The target is a DUF1330 domain-containing protein from Alphaproteobacteria.

Target sequence: MPAYMIVTVRVHDRERFLEVYGKPTAALIQRYGGRYLVRGPGCESYEGPRASGLAAVVSEWPSKAAIEAFWNSPDYQVLKAARQGLAEADVQVLEVP

Starting nanobody, numbered sequentially along the chain: QVQLQESGGGLVQAGGSLRLSCTTSGLTSSYNVYSWFRQAPGEEREFVGAINTPFGMADYADSVKGRFTISRDNAKNTFYLQMNSLKTEDTAVYYCAALSLRRGDDFPTTLYWGQGTQVTVSS

Predicted structure:
């Protein structure tokens, strides 16, 4: 059952965020079986409380279990710590029958 | 060559305190993440907490928030886990780990691990 990780993120320091978090995390996602469907640098807000300019990522995964293996991996836990101070992220997971 | 070495493990009574140390060498980046994990017998290795540089911002597992604190001494190439209000459930082998983050560098990134130090909390 495929699953999707849906991310919006406010980035404070884009260059450092990409080098420290973005690039290593992309490699880790691929290693755990995820693939990017969407990577956008700036969403435009049409309705709702979220401001324009949030970066967005949608990744597709073979299962929610694969997302959980990635999320709970020691490698990802330390990368999540690495982005503290560089960005604020909202991360949601959707399973699709 | 990156090396990490834990020290300060031991036996402590519930409600007590203990400070673990992790001495690091061979880290070449100014942008590192210093972390602690633990593993009880028959369980998976569990994230305890991490602190990044240069911001000094920490993240902790919910099970230890408010009781454990990570700190770093740059001059000694050492980071610490201060464990307070210890519970028998905190009994585990504690591992330090480090991630070195460099611009334009290596994919995938590599965590470097210490050997582990036993912490036993008795009632």
């Amino acid at each position: 059952m495929p699953a999707y990780m849906i991310v919006t993120v406010r980035v404070h320091d884009r260059e450092r965020f990409l080098e420290v978090y973005g690039k290593p995390t992309a490699a880790l996602i691929q290693r755990y079986g995820g693939r990017y469907l969407v990577r956008g640098p700036g969403c435009e807000s049409y309705e709702g409380p979220r401001a324009s300019g949030l970066a967005a990522v949608v990744s597709e995964w073979p299962s929610k279990a694969a997302i959980e293996a990635f999320w709970n991996s020691p490698d990802y836990q330390v990368l999540k710590a690495a982005r503290q101070g560089l960005a604020e992220a909202d991360v949601q997971v959707l399973e699709v029958p | 060559q990156v090396q990490l070495q834990e020290s300060g493990g031991g036996l402590v009574q519930a409600g007590g305190s203990l400070r673990l140390s992790c001495t690091t060498s061979g880290l070449t980046s100014s942008y590192n993440v210093y972390s602690w994990f633990r593993q009880a017998p028959g369980e998976e290795r569990e994230f305890v907490g991490a602190i990044n540089t240069p911001f000094g911002m920490a993240d902790y597992a919910d099970s230890v928030k408010g009781r454990f604190t990570i700190s770093r001494d740059n001059a000694k190439n050492t980071f610490y886990l201060q464990m307070n209000s210890l519970k028998t459930e905190d009994t585990a082998v504690y591992y330090c780990a480090a991630l070195s983050l460099r611009r334009g560098d290596d994919f995938p990134t590599t965590l470097y691990w210490g050997q582990g130090t036993q912490v036993t909390v008795s009632s």

All structures and outcomes below are computed predictions, and none has been confirmed by experiment.

The first design is Ser35→Thr/Leu111→Trp. Binder Ser35 in CDR1 only grazes target Val78, while Leu111 in CDR3 lies against target Pro74, Asp75 and Val78. Predicted binding is much weaker. Thr35 remains marginal, Trp111 keeps only Val78, and binder Leu99 and Trp113 lose target Leu79 and Pro74, respectively. The indole may be too bulky here, crowding its neighbors off the helix.

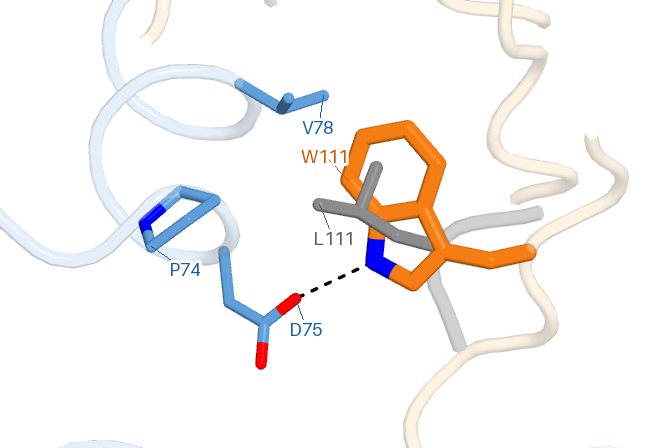
Leu111→Trp beside target Pro74, Asp75 and Val78, with the old side chain gray, the new one orange and target residues blue. Here and below, any dashes link polar atoms that lie close in one sampled model; the discussion ignores those that don't recur across predictions.

Tyr31→Asp/Met57→Asp replaces a CDR1 ring resting on target Arg16 and Val20 and a CDR2 side chain resting on target Gln84. It comes out behind the starting design in the prediction. Asp31 forms a salt bridge with Arg16, Asp57 stays against Gln84, and the hydrogen bond from binder Asn52 moves from the backbone of target Ala81 to that of Ala82. Burying a carboxylate at 57 without a charged partner may cost more than the salt bridge returns.

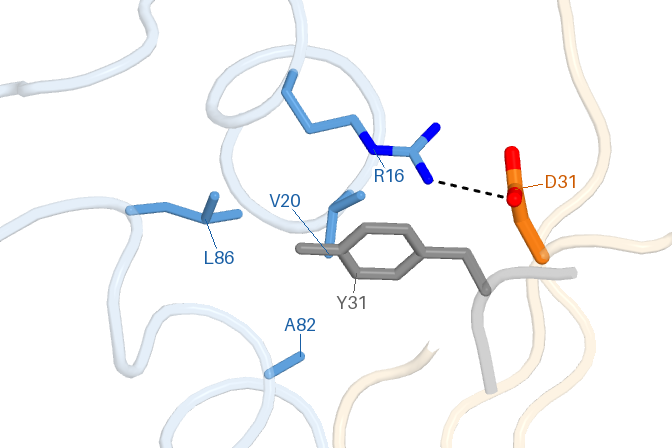
Tyr31→Asp with target Arg16, Val20, Ala82 and Leu86.

Tyr31→Phe/Leu111→Phe removes the hydroxyl from the ring on target Arg16 and Val20 and enlarges the residue on target Pro74, Asp75 and Val78. This design is far inferior by the score. Phe31 keeps its partners and adds target Ala82, but Phe111 holds only Val78, and binder Leu99 and Trp113 lose the same contacts as with Trp111. The repetition suggests that a ring fits poorly at 111.

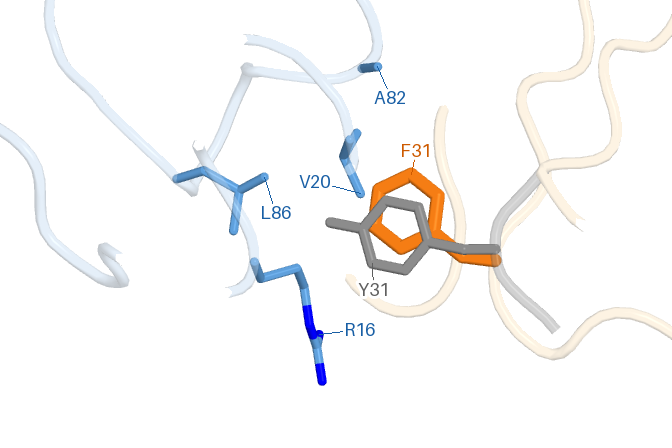
Tyr31→Phe with target Arg16, Val20, Ala82 and Leu86.

Val33→Leu/Leu111→Phe pairs the same replacement at target Pro74, Asp75 and Val78 with a longer CDR1 side chain where valine meets target Val78 and Ala82. It is predicted to weaken binding. Leu33 trades Ala82 for Ala81, and Phe111 again keeps only Val78. Binder Leu99 loses target Val78 and Leu79, and Trp113 loses Pro74, so the added bulk probably disrupts close packing along this helix.

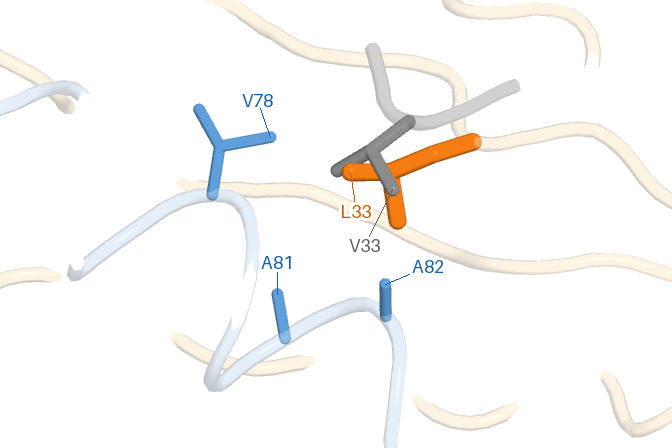
Val33→Leu with target Val78, Ala81 and Ala82.

In Phe107→Trp/Leu111→Phe, both replacements fall in CDR3, where Phe107 covers target Lys23, Pro24 and Ala27 and Leu111 covers Pro74, Asp75 and Val78. The result is expected to be a much weaker binder. Trp107 keeps Pro24 and reaches target Leu79 but leaves Lys23 and Ala27. Phe111 once more retains only Val78 and binder Trp113 loses Pro74, so the fault need not lie with Trp107.

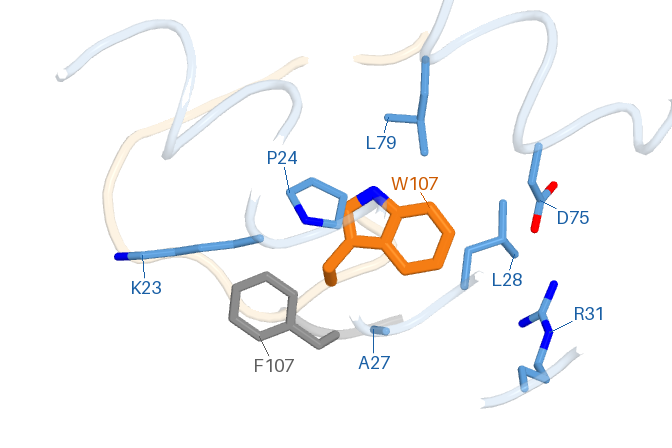
Phe107→Trp with target Lys23, Pro24, Ala27, Leu28, Arg31, Asp75 and Leu79.

Tyr31→Asp/Met57→Asn changes the binder residues that lie on target Arg16 and Val20 and on target Gln84, respectively. Predicted binding is stronger, and this becomes the working design. The nanobody shifts, leaving Asp31 without a steady partner, while Asn57 hydrogen-bonds to the Gln84 backbone. Binder Phe47, Phe55 and Asp59 gain contacts with target Ala81, Arg16 and Gln84, respectively. Binder Asn52 gives up its hydrogen bonds to the Ala81 and Gln84 backbones, and Asp59 its salt bridge with target Lys80. Only position 57 separates this design from Tyr31→Asp/Met57→Asp, so asparagine is favored over aspartate, probably because a neutral amide can donate a hydrogen bond and is cheaper to bury.

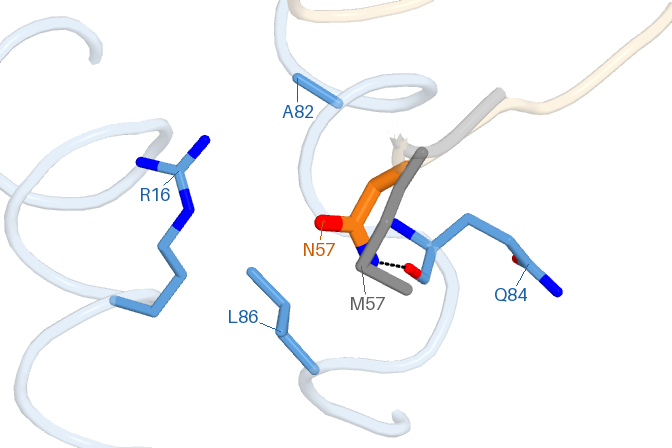
Met57→Asn with target Arg16, Ala82, Gln84 and Leu86, the old binder overlaid on the new pose.

Asn57→Arg/Thr109→Ser alters the residue bonded to the target Gln84 backbone and a CDR3 threonine that now sits on target Pro24, Ala27 and Leu28 and hydrogen-bonds to target Arg31. It falls far behind the working design in the prediction. Arg57 merely rests on Gln84, and Ser109 has no stable contact. The pose moves, restoring the original hydrogen bonds of binder Asn52 and pairing binder Asp31 with target Arg16, but binder Phe47 and Phe55 lose Ala81 and Arg16. Loss of the Asn57 bond and of the threonine methyl may both contribute.

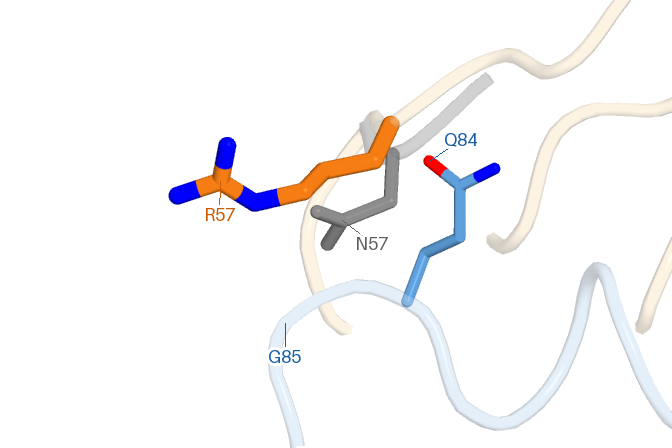
Asn57→Arg with target Gln84 and Gly85, the old binder overlaid on the new pose.

Ala50→Ser/Thr109→Gln changes a CDR2 residue at the fringe of target Val78 and Ala81, together with the threonine on target Pro24, Ala27, Leu28 and Arg31. The pair is predicted to weaken binding greatly. Ser50 only brushes Ala81, binder Phe47 loses that residue, and Gln109 keeps Pro24 alone, although binder Asp31 gains a salt bridge with target Arg16. A compact, branched side chain may fit position 109 better than either serine or glutamine.

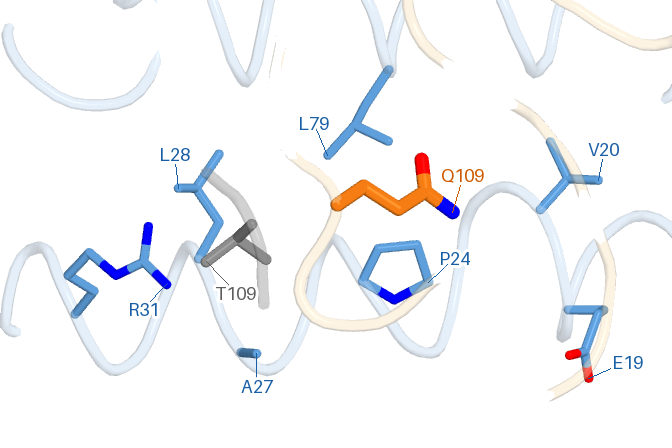
Thr109→Gln with target Glu19, Val20, Pro24, Ala27, Leu28, Arg31 and Leu79.

Asn57→Arg/Leu99→Phe replaces the amide bonded to the target Gln84 backbone and the CDR3 leucine on target Val78 and Leu79. It is inferior by the score. Phe99 preserves both contacts, whereas Arg57 again touches Gln84 without the hydrogen bond. The pose shifts with the same gains and losses as in the earlier Arg57 design, which points to the arginine as the likelier cause.

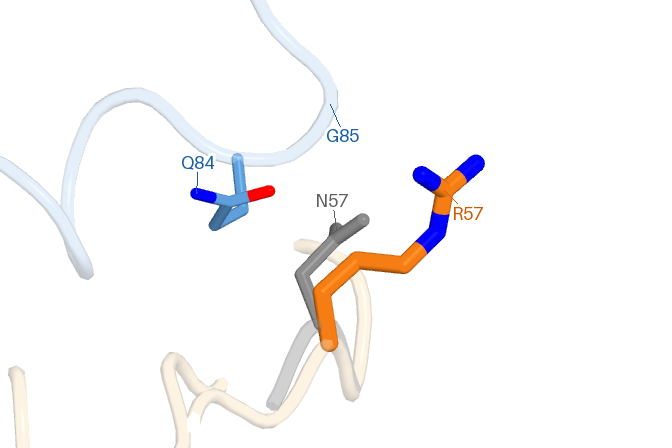
Asn57→Arg with target Gln84 and Gly85, the old binder overlaid on the new pose.

Ala58→Leu/Phe107→Ala enlarges a CDR2 residue that skims target Ala81 and Gln84 and removes the ring from target Lys23 and Pro24. Predicted binding weakens sharply. The nanobody moves, neither new residue holds a lasting contact, and binder Thr109 loses a hydrogen bond to target Arg31. Alanine is probably too small to cover the nonpolar surface offered by the proline and the lysine stem.

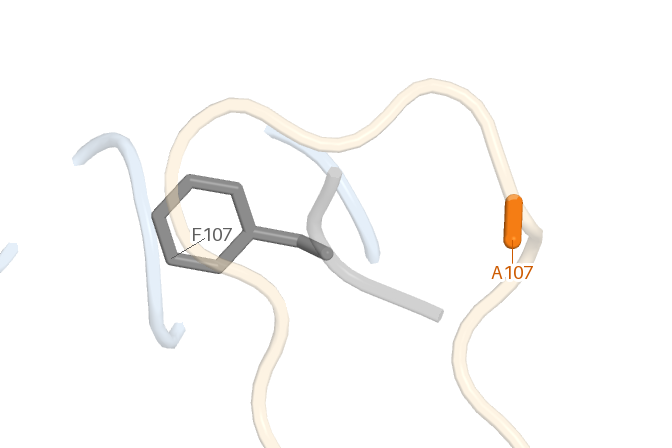
Phe107→Ala, the old binder overlaid on the new pose, with no target residue close enough to draw.

Phe55→Asp/Leu111→His puts polar side chains in place of the CDR2 ring on target Arg16 and the leucine on target Pro74, Asp75 and Val78. This design is expected to be a far weaker binder. The prediction settles on no reliable arrangement, so new contacts cannot be assigned. Losing hydrophobic packing at two separate sites is a plausible explanation.

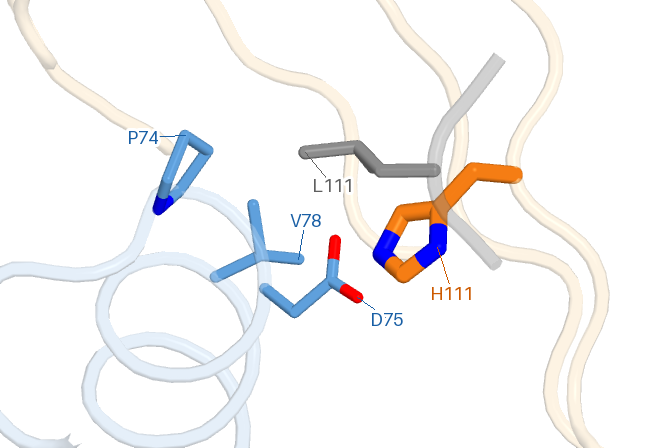
Leu111→His with target Pro74, Asp75 and Val78.

Leu99→Met/Pro108→Arg changes two CDR3 residues, the leucine on target Val78 and Leu79 and a proline that lightly touches target Arg31. It comes out ahead in the prediction and is carried forward as the working design. Met99 keeps both partners and extends to target Asp75, Arg108 only grazes target Ala27, and binder Thr109 loses a hydrogen bond to Arg31. The flexible methionine may follow the helix surface more closely, but removing proline could also relax the loop, and the two effects are not separated.

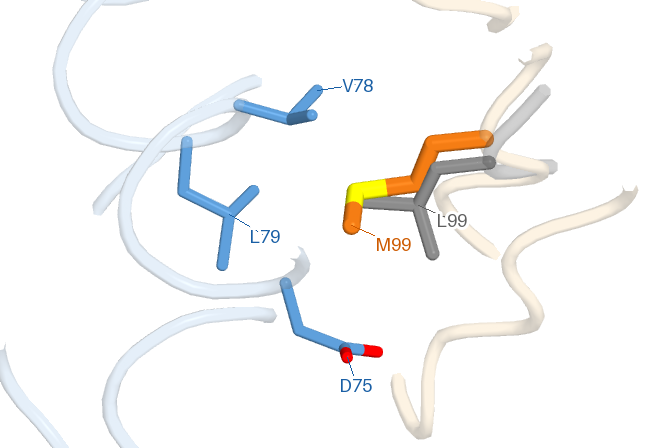
Leu99→Met with target Asp75, Val78 and Leu79.

Ser35→Thr/Leu101→Val adds a methyl at the edge of target Val78 and shortens the CDR3 leucine spanning target Val20 and Pro24. Predicted binding is weaker. Thr35 now packs against Val78, as does binder Leu111, but Val101 reaches only Pro24. The salt bridge to target Glu19 passes from binder Arg102 to Arg103. Valine may be too short to cover both hydrophobic residues.

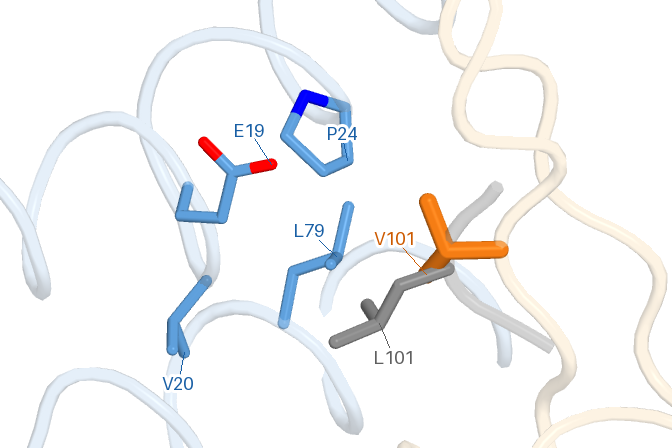
Leu101→Val with target Glu19, Val20, Pro24 and Leu79.

Asp59→Glu/Phe107→Asn lengthens the CDR2 acid beside target Ala81 and Gln84 and replaces the ring that now lies across target Glu19, Lys23 and Pro24. The design is inferior by the score. Glu59 keeps its contacts and adds a salt bridge with target Lys80, but Asn107 retains only Lys23, and binder Arg102 loses its salt bridge with Glu19. The new ion pair apparently does not offset these losses.

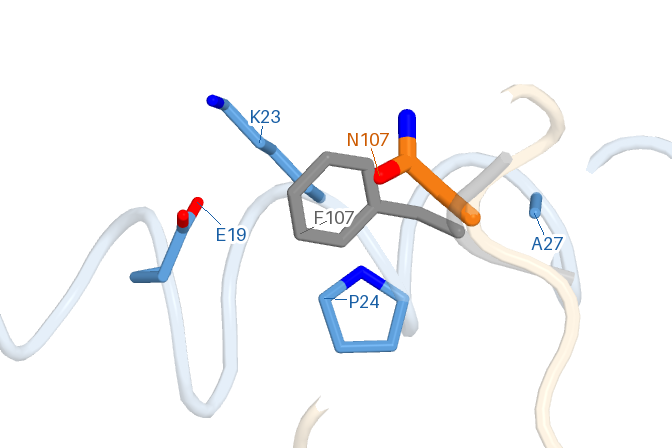
Phe107→Asn with target Glu19, Lys23, Pro24 and Ala27.

Ala50→Asp/Phe55→Ile affects a binder alanine just within reach of target Ala81 and the ring now lying on target Arg16, Val20 and Leu86. It is predicted to weaken binding severely. No dependable pose emerges, leaving no contacts to explain the result. A charge beside Ala81 may be unfavorable, and isoleucine may not span the surface that phenylalanine covers.

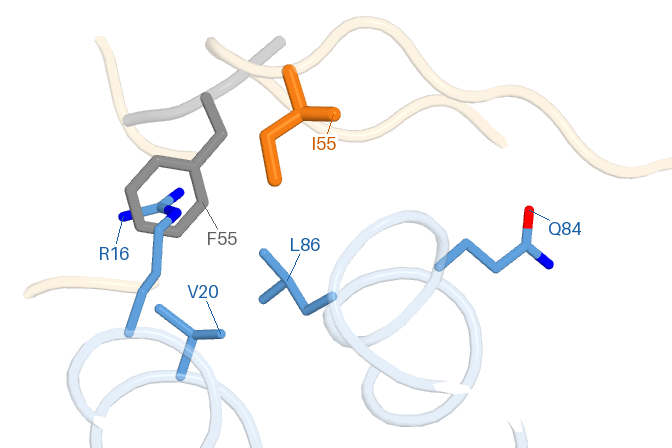
Phe55→Ile with target Arg16, Val20, Gln84 and Leu86.

Arg102→Gln/Phe107→Leu neutralizes the CDR3 partner of target Glu19 and replaces the ring on target Glu19, Lys23 and Pro24. It comes out far behind in the prediction. Gln102 makes no persistent contact, and Leu107 only brushes target Ala27. Both losses probably loosen the hold of CDR3 on this helix, and hydrophobicity alone seems insufficient at 107.

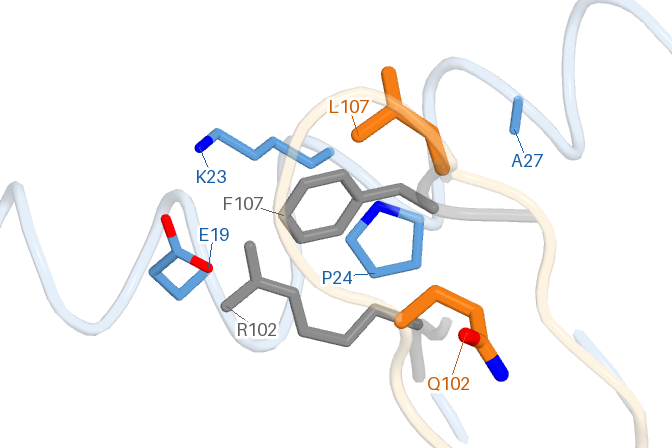
Arg102→Gln/Phe107→Leu with target Glu19, Lys23, Pro24 and Ala27.

The best design overall carries Tyr31→Asp/Met57→Asn/Leu99→Met/Pro108→Arg. Its interface is modelled with confidence, and its predicted binding is much stronger than that of the starting nanobody.

Final sequence: QVQLQESGGGLVQAGGSLRLSCTTSGLTSSDNVYSWFRQAPGEEREFVGAINTPFGNADYADSVKGRFTISRDNAKNTFYLQMNSLKTEDTAVYYCAAMSLRRGDDFRTTLYWGQGTQVTVSS

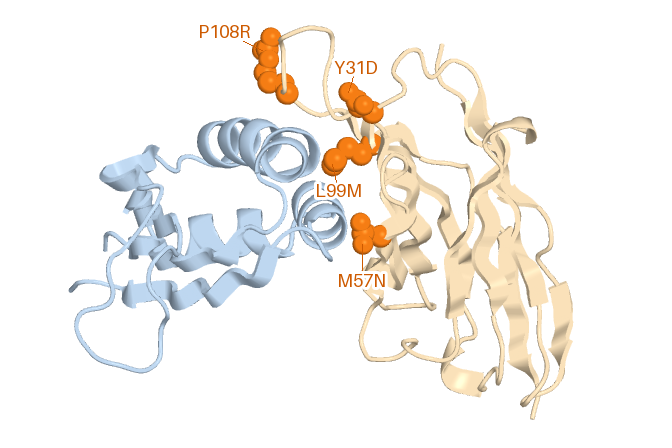
The final complex, with the target pale blue, the binder pale orange and side chains that differ from the start as orange spheres.

The predictions favor closely fitted, largely hydrophobic coverage of two helical stretches of the target. Along target Pro74 to Ala82, the binder uses Val33, a flexible Met99, an aliphatic Leu111 and the framework rings Phe37, Phe47 and Trp113. Along target Arg16 to Pro24, it uses flat rings at Phe55 and Phe107, the reach of Leu101, a compact Thr109 and a positive Arg102 opposite Glu19. Beside the target loop at Gln84, neutral asparagine is preferred at binder position 57, although in the final model it packs there without its earlier hydrogen bond.

The predictions argue against rings at binder position 111, aspartate or arginine at 57, and giving up phenylalanine at 55 or 107 or threonine at 109, with the caution that every replacement was made as part of a pair. Added salt bridges to target Arg16 or Lys80 do not rescue designs that lose other contacts. Binder Asp31, though carried forward, ends near the like charge of target Glu19 and is not shown to help on its own.